Engineer: The target is a ComF family protein from a Planctomycetaceae bacterium: MKFETVVCLGMYAGPLRKSLLSAKWSFSAVQMRSLAALLSSARFHELTDRPFDRIVPIPQHWRQRLVRNFNPASVIAHELAARLKVVCDVHSLRRIFRTRPQKRVSVTQRFANQSGALAVTHPPAVQGQRILIVDDVLTTGATCSEAARVLRAAGARACSVAVLARVLDHSA

The starting design is a 68-residue minibinder: NPPKELTEEERRALSIMFRERVKAYRRFLKKIKKKGGKMSKKDKKQLKNILAGFAFIILLAIKLIYNN

Predicted starting complex, target first:
Amino acid sequence: MKFETVVCLGMYAGPLRKSLLSAKWSFSAVQMRSLAALLSSARFHELTDRPFDRIVPIPQHWRQRLVRNFNPASVIAHELAARLKVVCDVHSLRRIFRTRPQKRVSVTQRFANQSGALAVTHPPAVQGQRILIVDDVLTTGATCSEAARVLRAAGARACSVAVLARVLDHSA
Amino acid sequence: NPPKELTEEERRALSIMFRERVKAYRRFLKKIKKKGGKMSKKDKKQLKNILAGFAFIILLAIKLIYNN
């Protein structure tokens, strides 16, 4: 696990997990902003007792842009940044598409390369920084763990995560 | 944990979220009315997502009052 802590409004399992994962696709930017305001209020001490230098949203995957014309993580990050008076950095963490000659990689790696891997495009901005990574929902934590990995490799001092909700898998 | 009173900001945020869900539902009903009440597979999924949003807001409010 590449991040130290997770701040969230609540944890959801079983049928509530399914409802949350379904419902989030119907939320507007206004609703995401209201949920972020709620997160900052209800978890104020968790967000302020450990200061952060920079807030970084998970960049939207291209498939998500086909469904929504806004990035929920960015909406939440901007609201948290305003309330916490911390820099909101929507530029340093990006999704990239890496192409390799097909004869040099397996079919499985070719599909993974097309997934839009996370990369840090402006390392000086994150060097030495305590970073709060923001997403709408935390499931396995794979995306946030990858974000923390690349941010720390670029020189970030520490990474923590803020999401609206965590989703628990009972099989775990 | 004992029940807690929500802050004014928390009450306002929940109120905004609820009103936005009502707006989404009303827009959906207008769309279905224009189609003569017929719902495609995509429309049924949209309705499910809208209703799940109401359930989420109610459960979120309960979690905040009872401090989970």

How does it sit?

Analyst: All structures and outcomes here are computed, not measured. Two binder helices meet a largely helical site. On the first, Glu9 forms a salt bridge with the target's Arg83, Met17 lies against its Ser34 and Leu35, and Arg21 hydrogen-bonds to its Ser26 and Gln31. On the second, Phe56 nestles among the target's Tyr12, Leu20, Phe27 and Leu35.

Engineer: Do lysine in place of the binder's Glu10 and asparagine in place of Phe56 weaken its hold?

Analyst: Yes, the predicted hold is greatly reduced, and no reliable pose emerges. Glu10 normally rests on the target's Leu38. Small, polar asparagine probably cannot fill Phe56's hydrophobic patch, though the charge reversal may also matter.

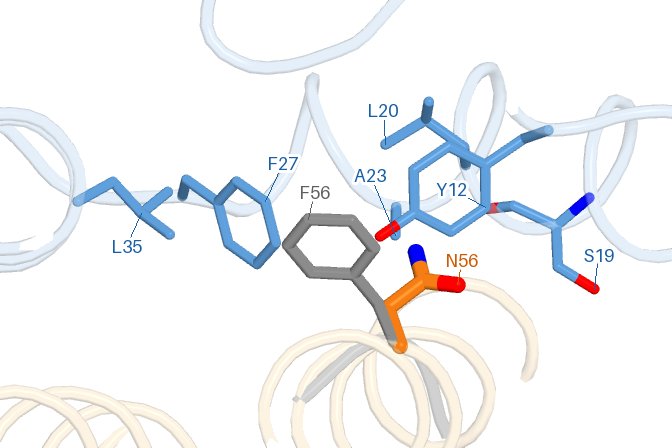
Asparagine in place of Phe56, overlaid on the earlier pose near the target's Tyr12, Leu20, Phe27 and Leu35, with old side chains gray, new ones orange and target residues blue. Throughout, dashed lines are the polar contacts of just the one model drawn; the text follows the consensus of the predictions, so the two can differ.

Engineer: Should I prioritize leucine in place of Glu20 with threonine in place of Arg21?

Analyst: No, predicted binding falls steeply, leaving the placement uncertain. Glu20 ordinarily touches the target's Val30 and Gln31, and threonine may be too short for Arg21's hydrogen bonds.

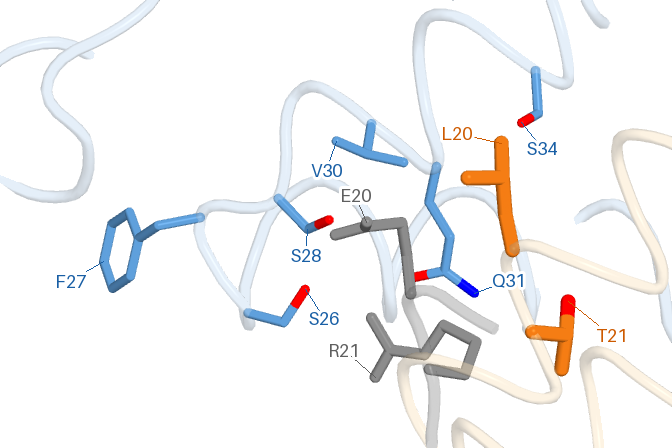
Leucine in place of Glu20 and threonine in place of Arg21, near the target's Ser26, Val30 and Gln31.

Engineer: Any binding penalty from arginine in place of Lys4, tyrosine in place of Asn49 and histidine in place of Lys63?

Analyst: None; it's a predicted bonus, and this becomes the working design. Position 4 makes no lasting contact either way. Tyr49 stays against the target's Ser22 without asparagine's hydrogen bonds. His63 gives up a bond to the target's Met11 backbone but adds its Leu16 to the Tyr12 contact. Ring packing may outweigh the lost bonds, though no edit is isolated.

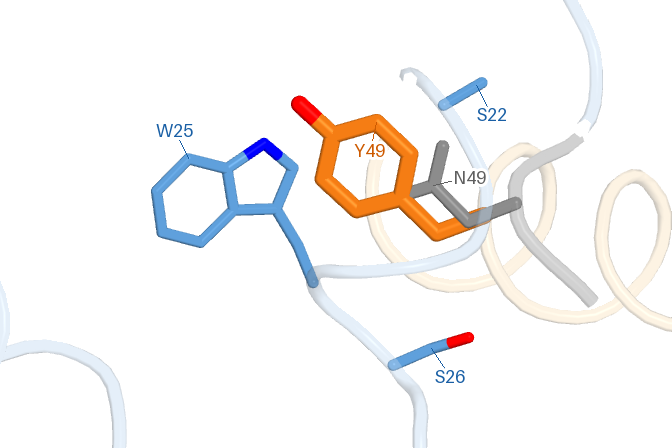
Tyrosine in place of Asn49, beside the target's Ser22, Trp25 and Ser26.

Engineer: Is the hold reduced by arginine in place of Glu20, tyrosine in place of Arg21 and glutamine in place of Ala55?

Analyst: Yes, sharply in the prediction, with no dependable pose. Ala55 only grazes the target's Ser19. Reversing a charge and adding a bulky ring could disrupt the bonding around the target's Ser26 and Gln31.

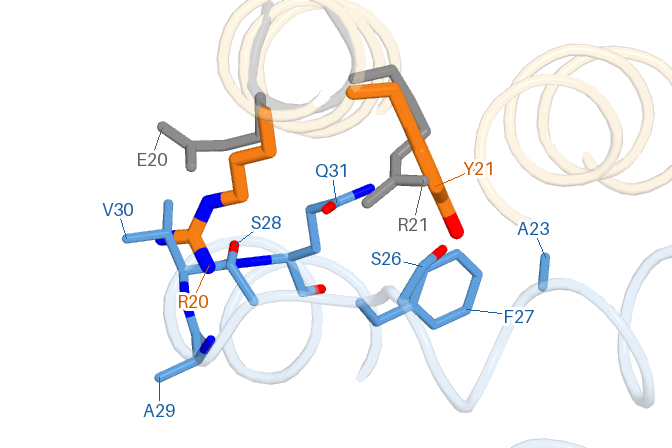
Arginine in place of Glu20 and tyrosine in place of Arg21, overlaid on the earlier pose near the target's Ser26 and Gln31.

Engineer: Do threonine in place of Ile16 and glutamine in place of Arg21 deserve priority?

Analyst: Yes, predicted binding rises greatly, and both enter the working design. Position 16 only brushes the target's Val30 and Ser34, before and after. Gln21 still hydrogen-bonds to the target's Ser26 and Gln31, losing the bond to Ser26's backbone, and both it and Met17 now meet the target's Phe27. A compact, neutral amide may fit more snugly, but the pair shares the credit.

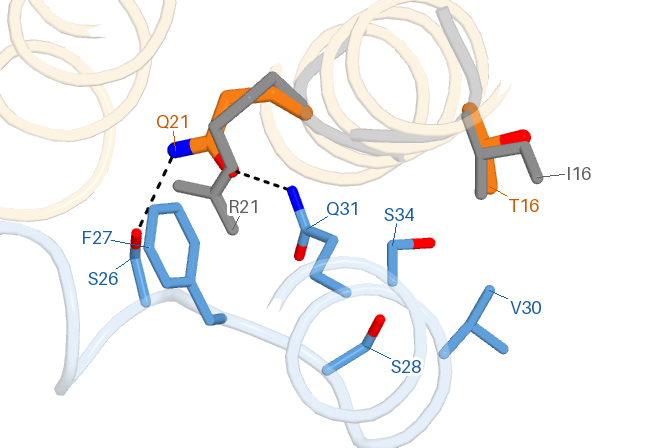
Threonine in place of Ile16 and glutamine in place of Arg21, near the target's Ser26, Phe27, Gln31 and Ser34.

Engineer: Any penalty from aspartate in place of Glu9, glycine in place of Glu10 and phenylalanine in place of His63?

Analyst: Yes, a large predicted one, and the pose is unresolved. Shorter aspartate may miss Glu9's partners, the target's Ser41 and Arg83. Glycine removes the side chain resting on its Leu38 and tends to loosen helices, while phenylalanine lacks histidine's polar nitrogens.

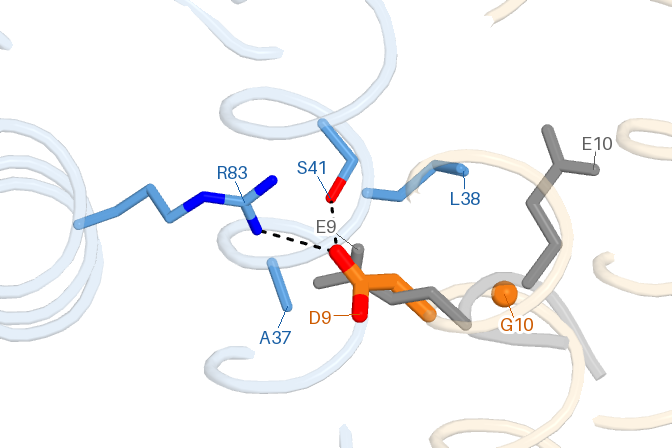
Aspartate in place of Glu9 and glycine in place of Glu10, near the target's Leu38, Ser41 and Arg83.

Engineer: Do asparagine in place of Met17 and leucine in place of His63 loosen the hold?

Analyst: Yes, the modelled hold is far weaker, with no trustworthy placement. Met17 spans the target's Phe27, Gln31, Ser34 and Leu35, a partly greasy surface that asparagine probably suits poorly. Losing His63's ring may contribute.

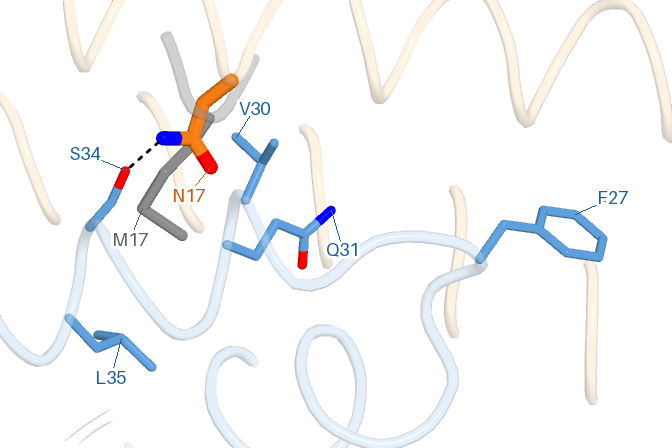
Asparagine in place of Met17, near the target's Phe27, Gln31, Ser34 and Leu35.

Engineer: Should I prioritize tyrosine in place of Ala13, methionine in place of Glu20 and tryptophan in place of Tyr49?

Analyst: No, expected binding plunges and no clear pose forms. In the working design, Ala13 touches the target's Leu38, Tyr49 lies on its Ser22 and Trp25, and Glu20 hydrogen-bonds to its Ser28. The larger rings may crowd these spots, and methionine cannot replace that bond.

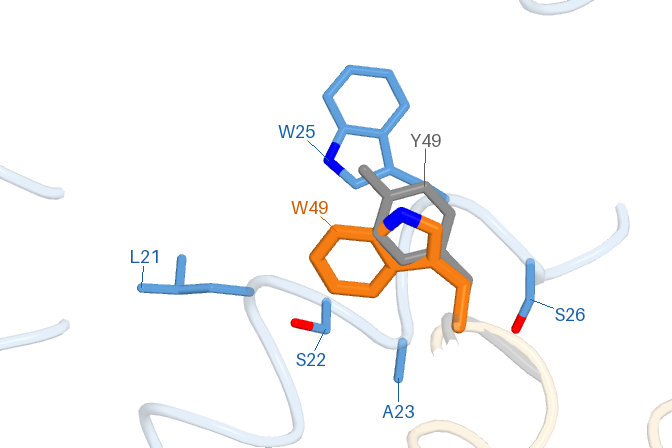
Tryptophan in place of Tyr49, overlaid on the earlier pose beside the target's Ser22 and Trp25.

Engineer: Any penalty from isoleucine in place of Met17 and histidine in place of Leu59?

Analyst: None predicted, and no bonus either, so the working design stays. Ile17 loses the target's Phe27 but keeps its Gln31, Ser34 and Leu35. His59 retains the target's Leu16 and loses its Pro15. Isoleucine apparently preserves enough hydrophobic packing.

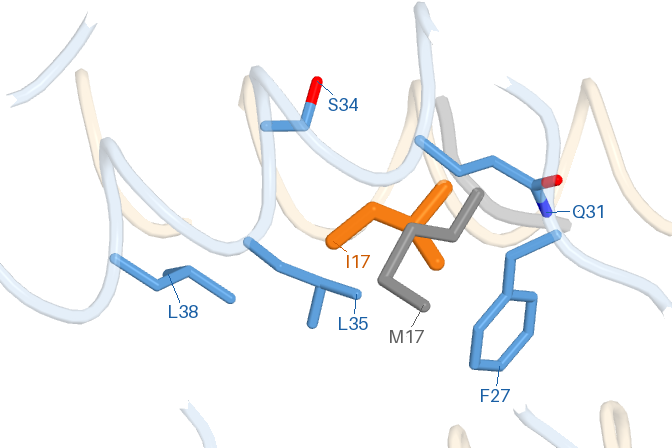
Isoleucine in place of Met17, near the target's Phe27, Gln31, Ser34 and Leu35.

Engineer: Is the hold reduced by aspartate in place of Glu20, glutamine in place of Tyr49 and isoleucine in place of His63?

Analyst: Yes, the computed hold drops heavily, without a credible pose. Two rings disappear, one from beside the target's Trp25 and one from its Tyr12 and Leu16, while aspartate shortens the reach toward its Ser28. Any of these could matter.

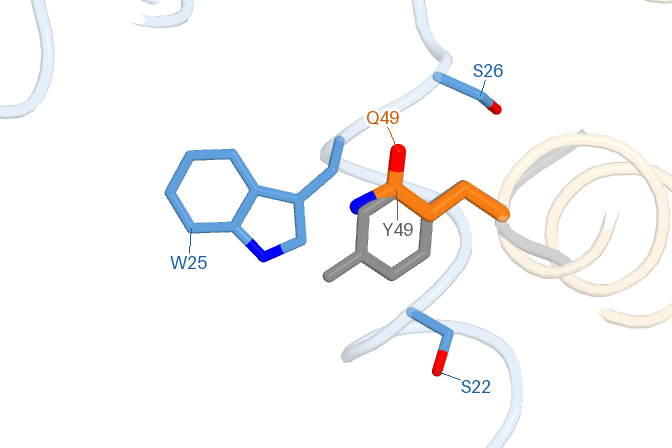
Glutamine in place of Tyr49, overlaid on the earlier pose near the target's Ser22, Trp25 and Ser26.

Engineer: Would you prioritize threonine in place of Met17, valine in place of Tyr49 and histidine in place of Leu59?

Analyst: No, predicted binding falls a long way, and the placement is doubtful. His59 is tolerated alongside Ile17, so suspicion falls on the two smaller side chains, which probably cover less of the target's Leu35 and Trp25.

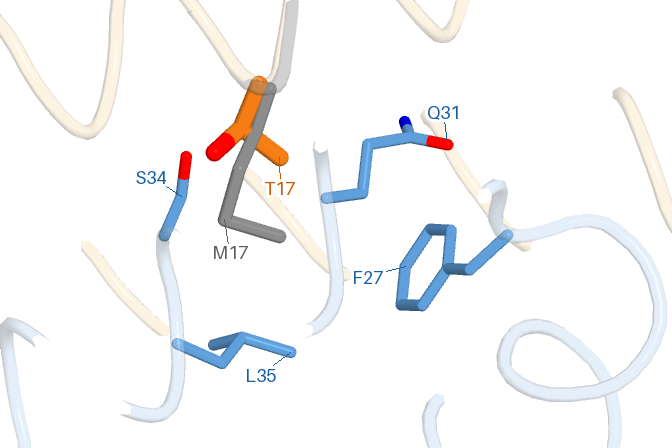
Threonine in place of Met17, overlaid on the earlier pose near the target's Phe27 and Leu35.

Engineer: Any penalty from valine in place of Glu9, tyrosine in place of Met17 and tryptophan in place of Gly53?

Analyst: Yes, a heavy predicted penalty. Val9 trades its polar bonds for packing on the target's Ala37 and Ser41, and Tyr17 loses its backbone bond to the target's Gln31. Where glycine hardly touches, Trp53 meets the target's Leu20, Ala23, Trp25 and Phe27. Yet Glu20 and Gln21 lose their bonds to the target's Ser28 and Ser26, suggesting the added bulk displaces neighbors.

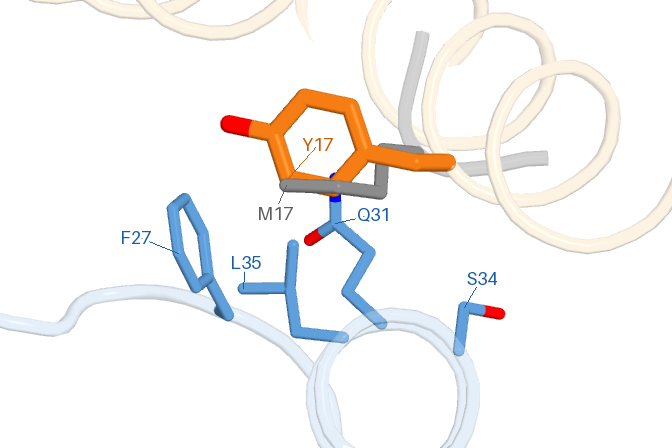
Tyrosine in place of Met17, beside the target's Phe27, Gln31 and Leu35.

Engineer: Do aspartate in place of Glu20, arginine in place of Ala52 and glutamine in place of Leu60 weaken the hold?

Analyst: Yes, severely in the prediction, and no pose is convincing. Ala52 sits against the target's Ser22 and Ala23, perhaps leaving no room for arginine. Leu60 skims the target's Tyr12, Leu16, Leu35 and Leu38, an unlikely home for an amide.

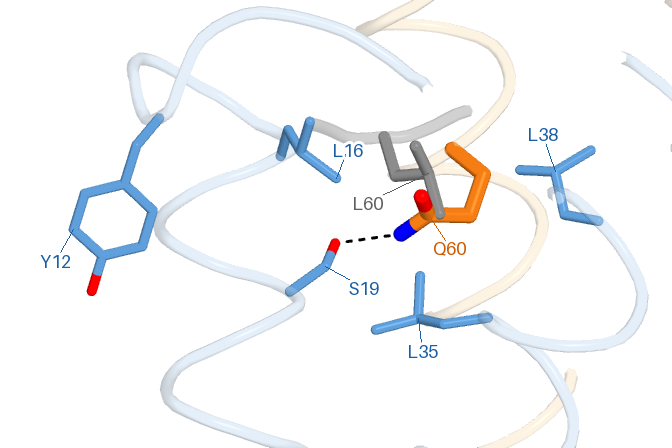
Glutamine in place of Leu60, near the target's Tyr12, Leu16, Leu35 and Leu38.

Engineer: Should I prioritize methionine in place of Glu20 with methionine in place of Ile50?

Analyst: No, modelled binding falls sharply. The binder shifts, and Met20 meets the target's Lys18 instead of its Ser28, Val30 and Gln31. Position 50 loses its faint touch on the target's Ser26, and Glu9's salt bridge breaks. The contacts don't reveal which edit drives the move.

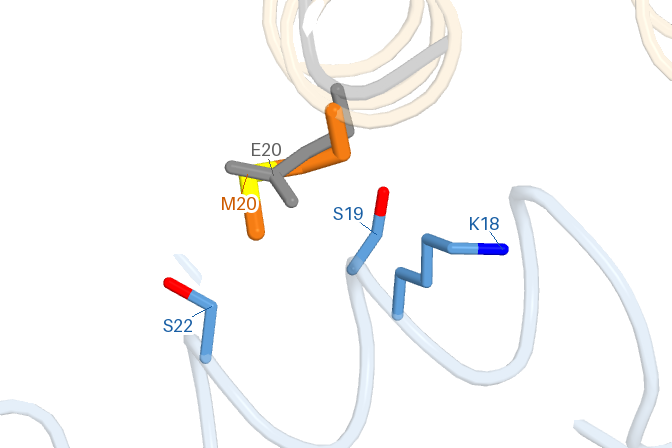
Methionine in place of Glu20, with the old binder overlaid on the new pose near the target's Lys18, Ser19 and Ser22.

Engineer: Any penalty from phenylalanine in place of Glu10 and arginine in place of Lys48?

Analyst: Yes, a large one is predicted, with the pose left uncertain. Lys48 scarcely reaches the target's Ser22, and arginine keeps its charge. A rigid ring fitting poorly at Glu10's spot beside the target's Leu38 seems the likelier cause.

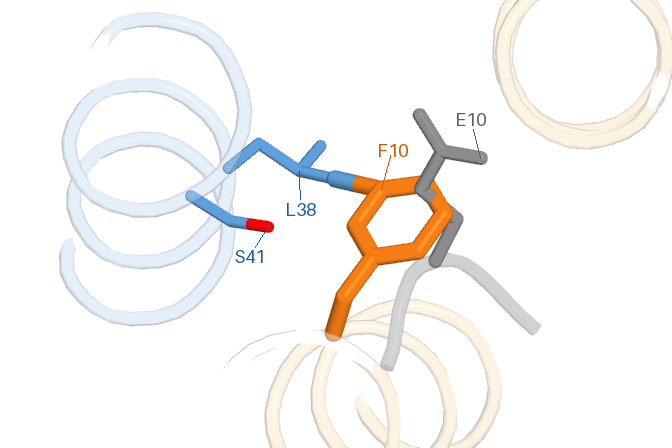
Phenylalanine in place of Glu10, near the target's Leu38 and Ser41.

Engineer: Is the hold reduced by leucine in place of Glu9 and tyrosine in place of Glu20?

Analyst: No, the predicted hold is essentially unaffected, and the working design stays. Leu9 exchanges the salt bridge and hydrogen bond for packing on the target's Ala37, Leu38 and Ser41. Tyr20 keeps the target's Val30 and Gln31 without bonding to its Ser28. Packing apparently compensates, so neither glutamate is indispensable.

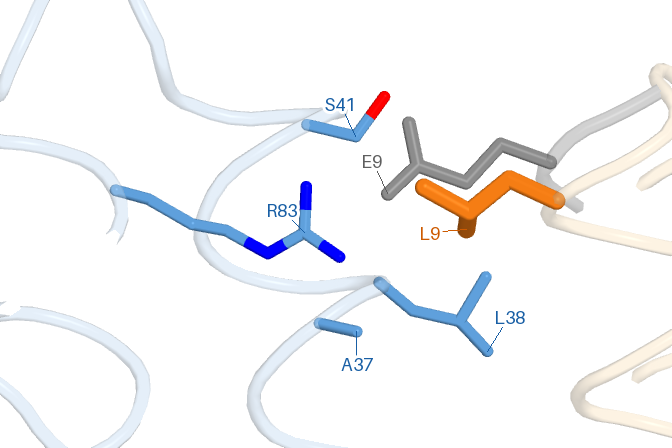
Leucine in place of Glu9, near the target's Ala37, Leu38, Ser41 and Arg83.

Engineer: Do glutamine in place of Phe56 and serine in place of His63 merit priority?

Analyst: No, predicted binding falls. Phe56 engages the target's Leu16, Ser19, Leu20, Phe27 and Leu35, whereas Gln56 merely brushes that patch. Ser63 makes no lasting contact. Lost hydrophobic coverage is the probable cost.

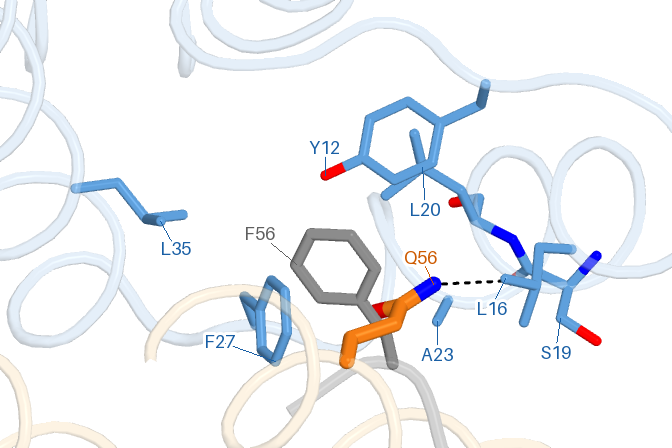
Glutamine in place of Phe56, near the target's Leu16, Leu20, Phe27 and Leu35.

Engineer: Any penalty from threonine in place of Ile57 and isoleucine in place of His63?

Analyst: Yes, a predicted penalty. Position 57 loses its light touch on the target's Gln31. Ile63 keeps the target's Tyr12 but loses its Leu16, as does Phe56, so a branched side chain may seat this helix less well.

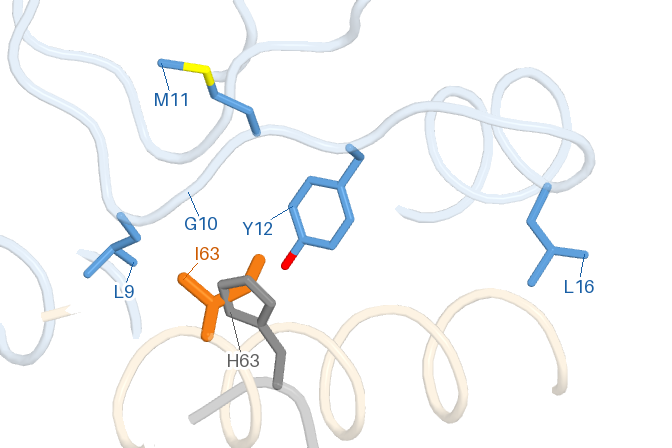
Isoleucine in place of His63, near the target's Tyr12 and Leu16.

Engineer: Which design comes out best?

Analyst: The one from round five, predicted to bind far better than the start, with a confidently modelled interface. It carries Arg4, Thr16, Gln21, Tyr49 and His63.

Its sequence is: NPPRELTEEERRALSTMFREQVKAYRRFLKKIKKKGGKMSKKDKKQLKYILAGFAFIILLAIHLIYNN

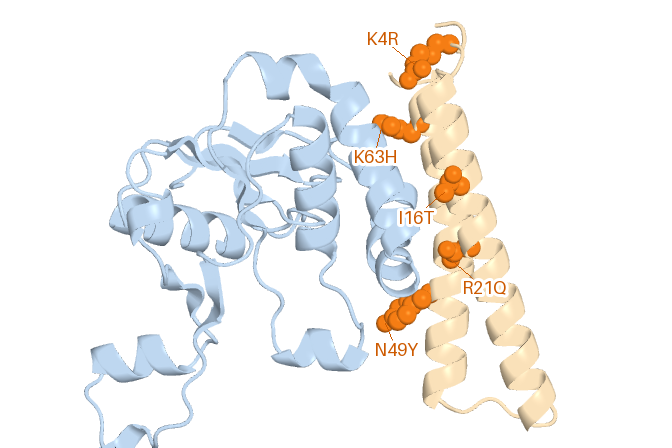
The final complex, target pale blue and binder pale orange, with side chains that differ from the start as orange spheres.

Engineer: What does this target want from a binder?

Analyst: The predictions favor hydrophobic side chains over the target's Phe27 and Leu35, with phenylalanine at binder position 56 and methionine or isoleucine at 17. They favor glutamine at 21, bonding to the target's Ser26 and Gln31, flanked by Tyr49 against the target's Trp25 and, farther along, His63 against its Tyr12 and Leu16. Glutamate suits 9, 10 and 20, although leucine at 9 with tyrosine at 20 does about as well. Since the edits come in groups, the cautions are inferences: avoid polar replacements at 56, small polar ones at 17, and bulk at 13, 52 and 53.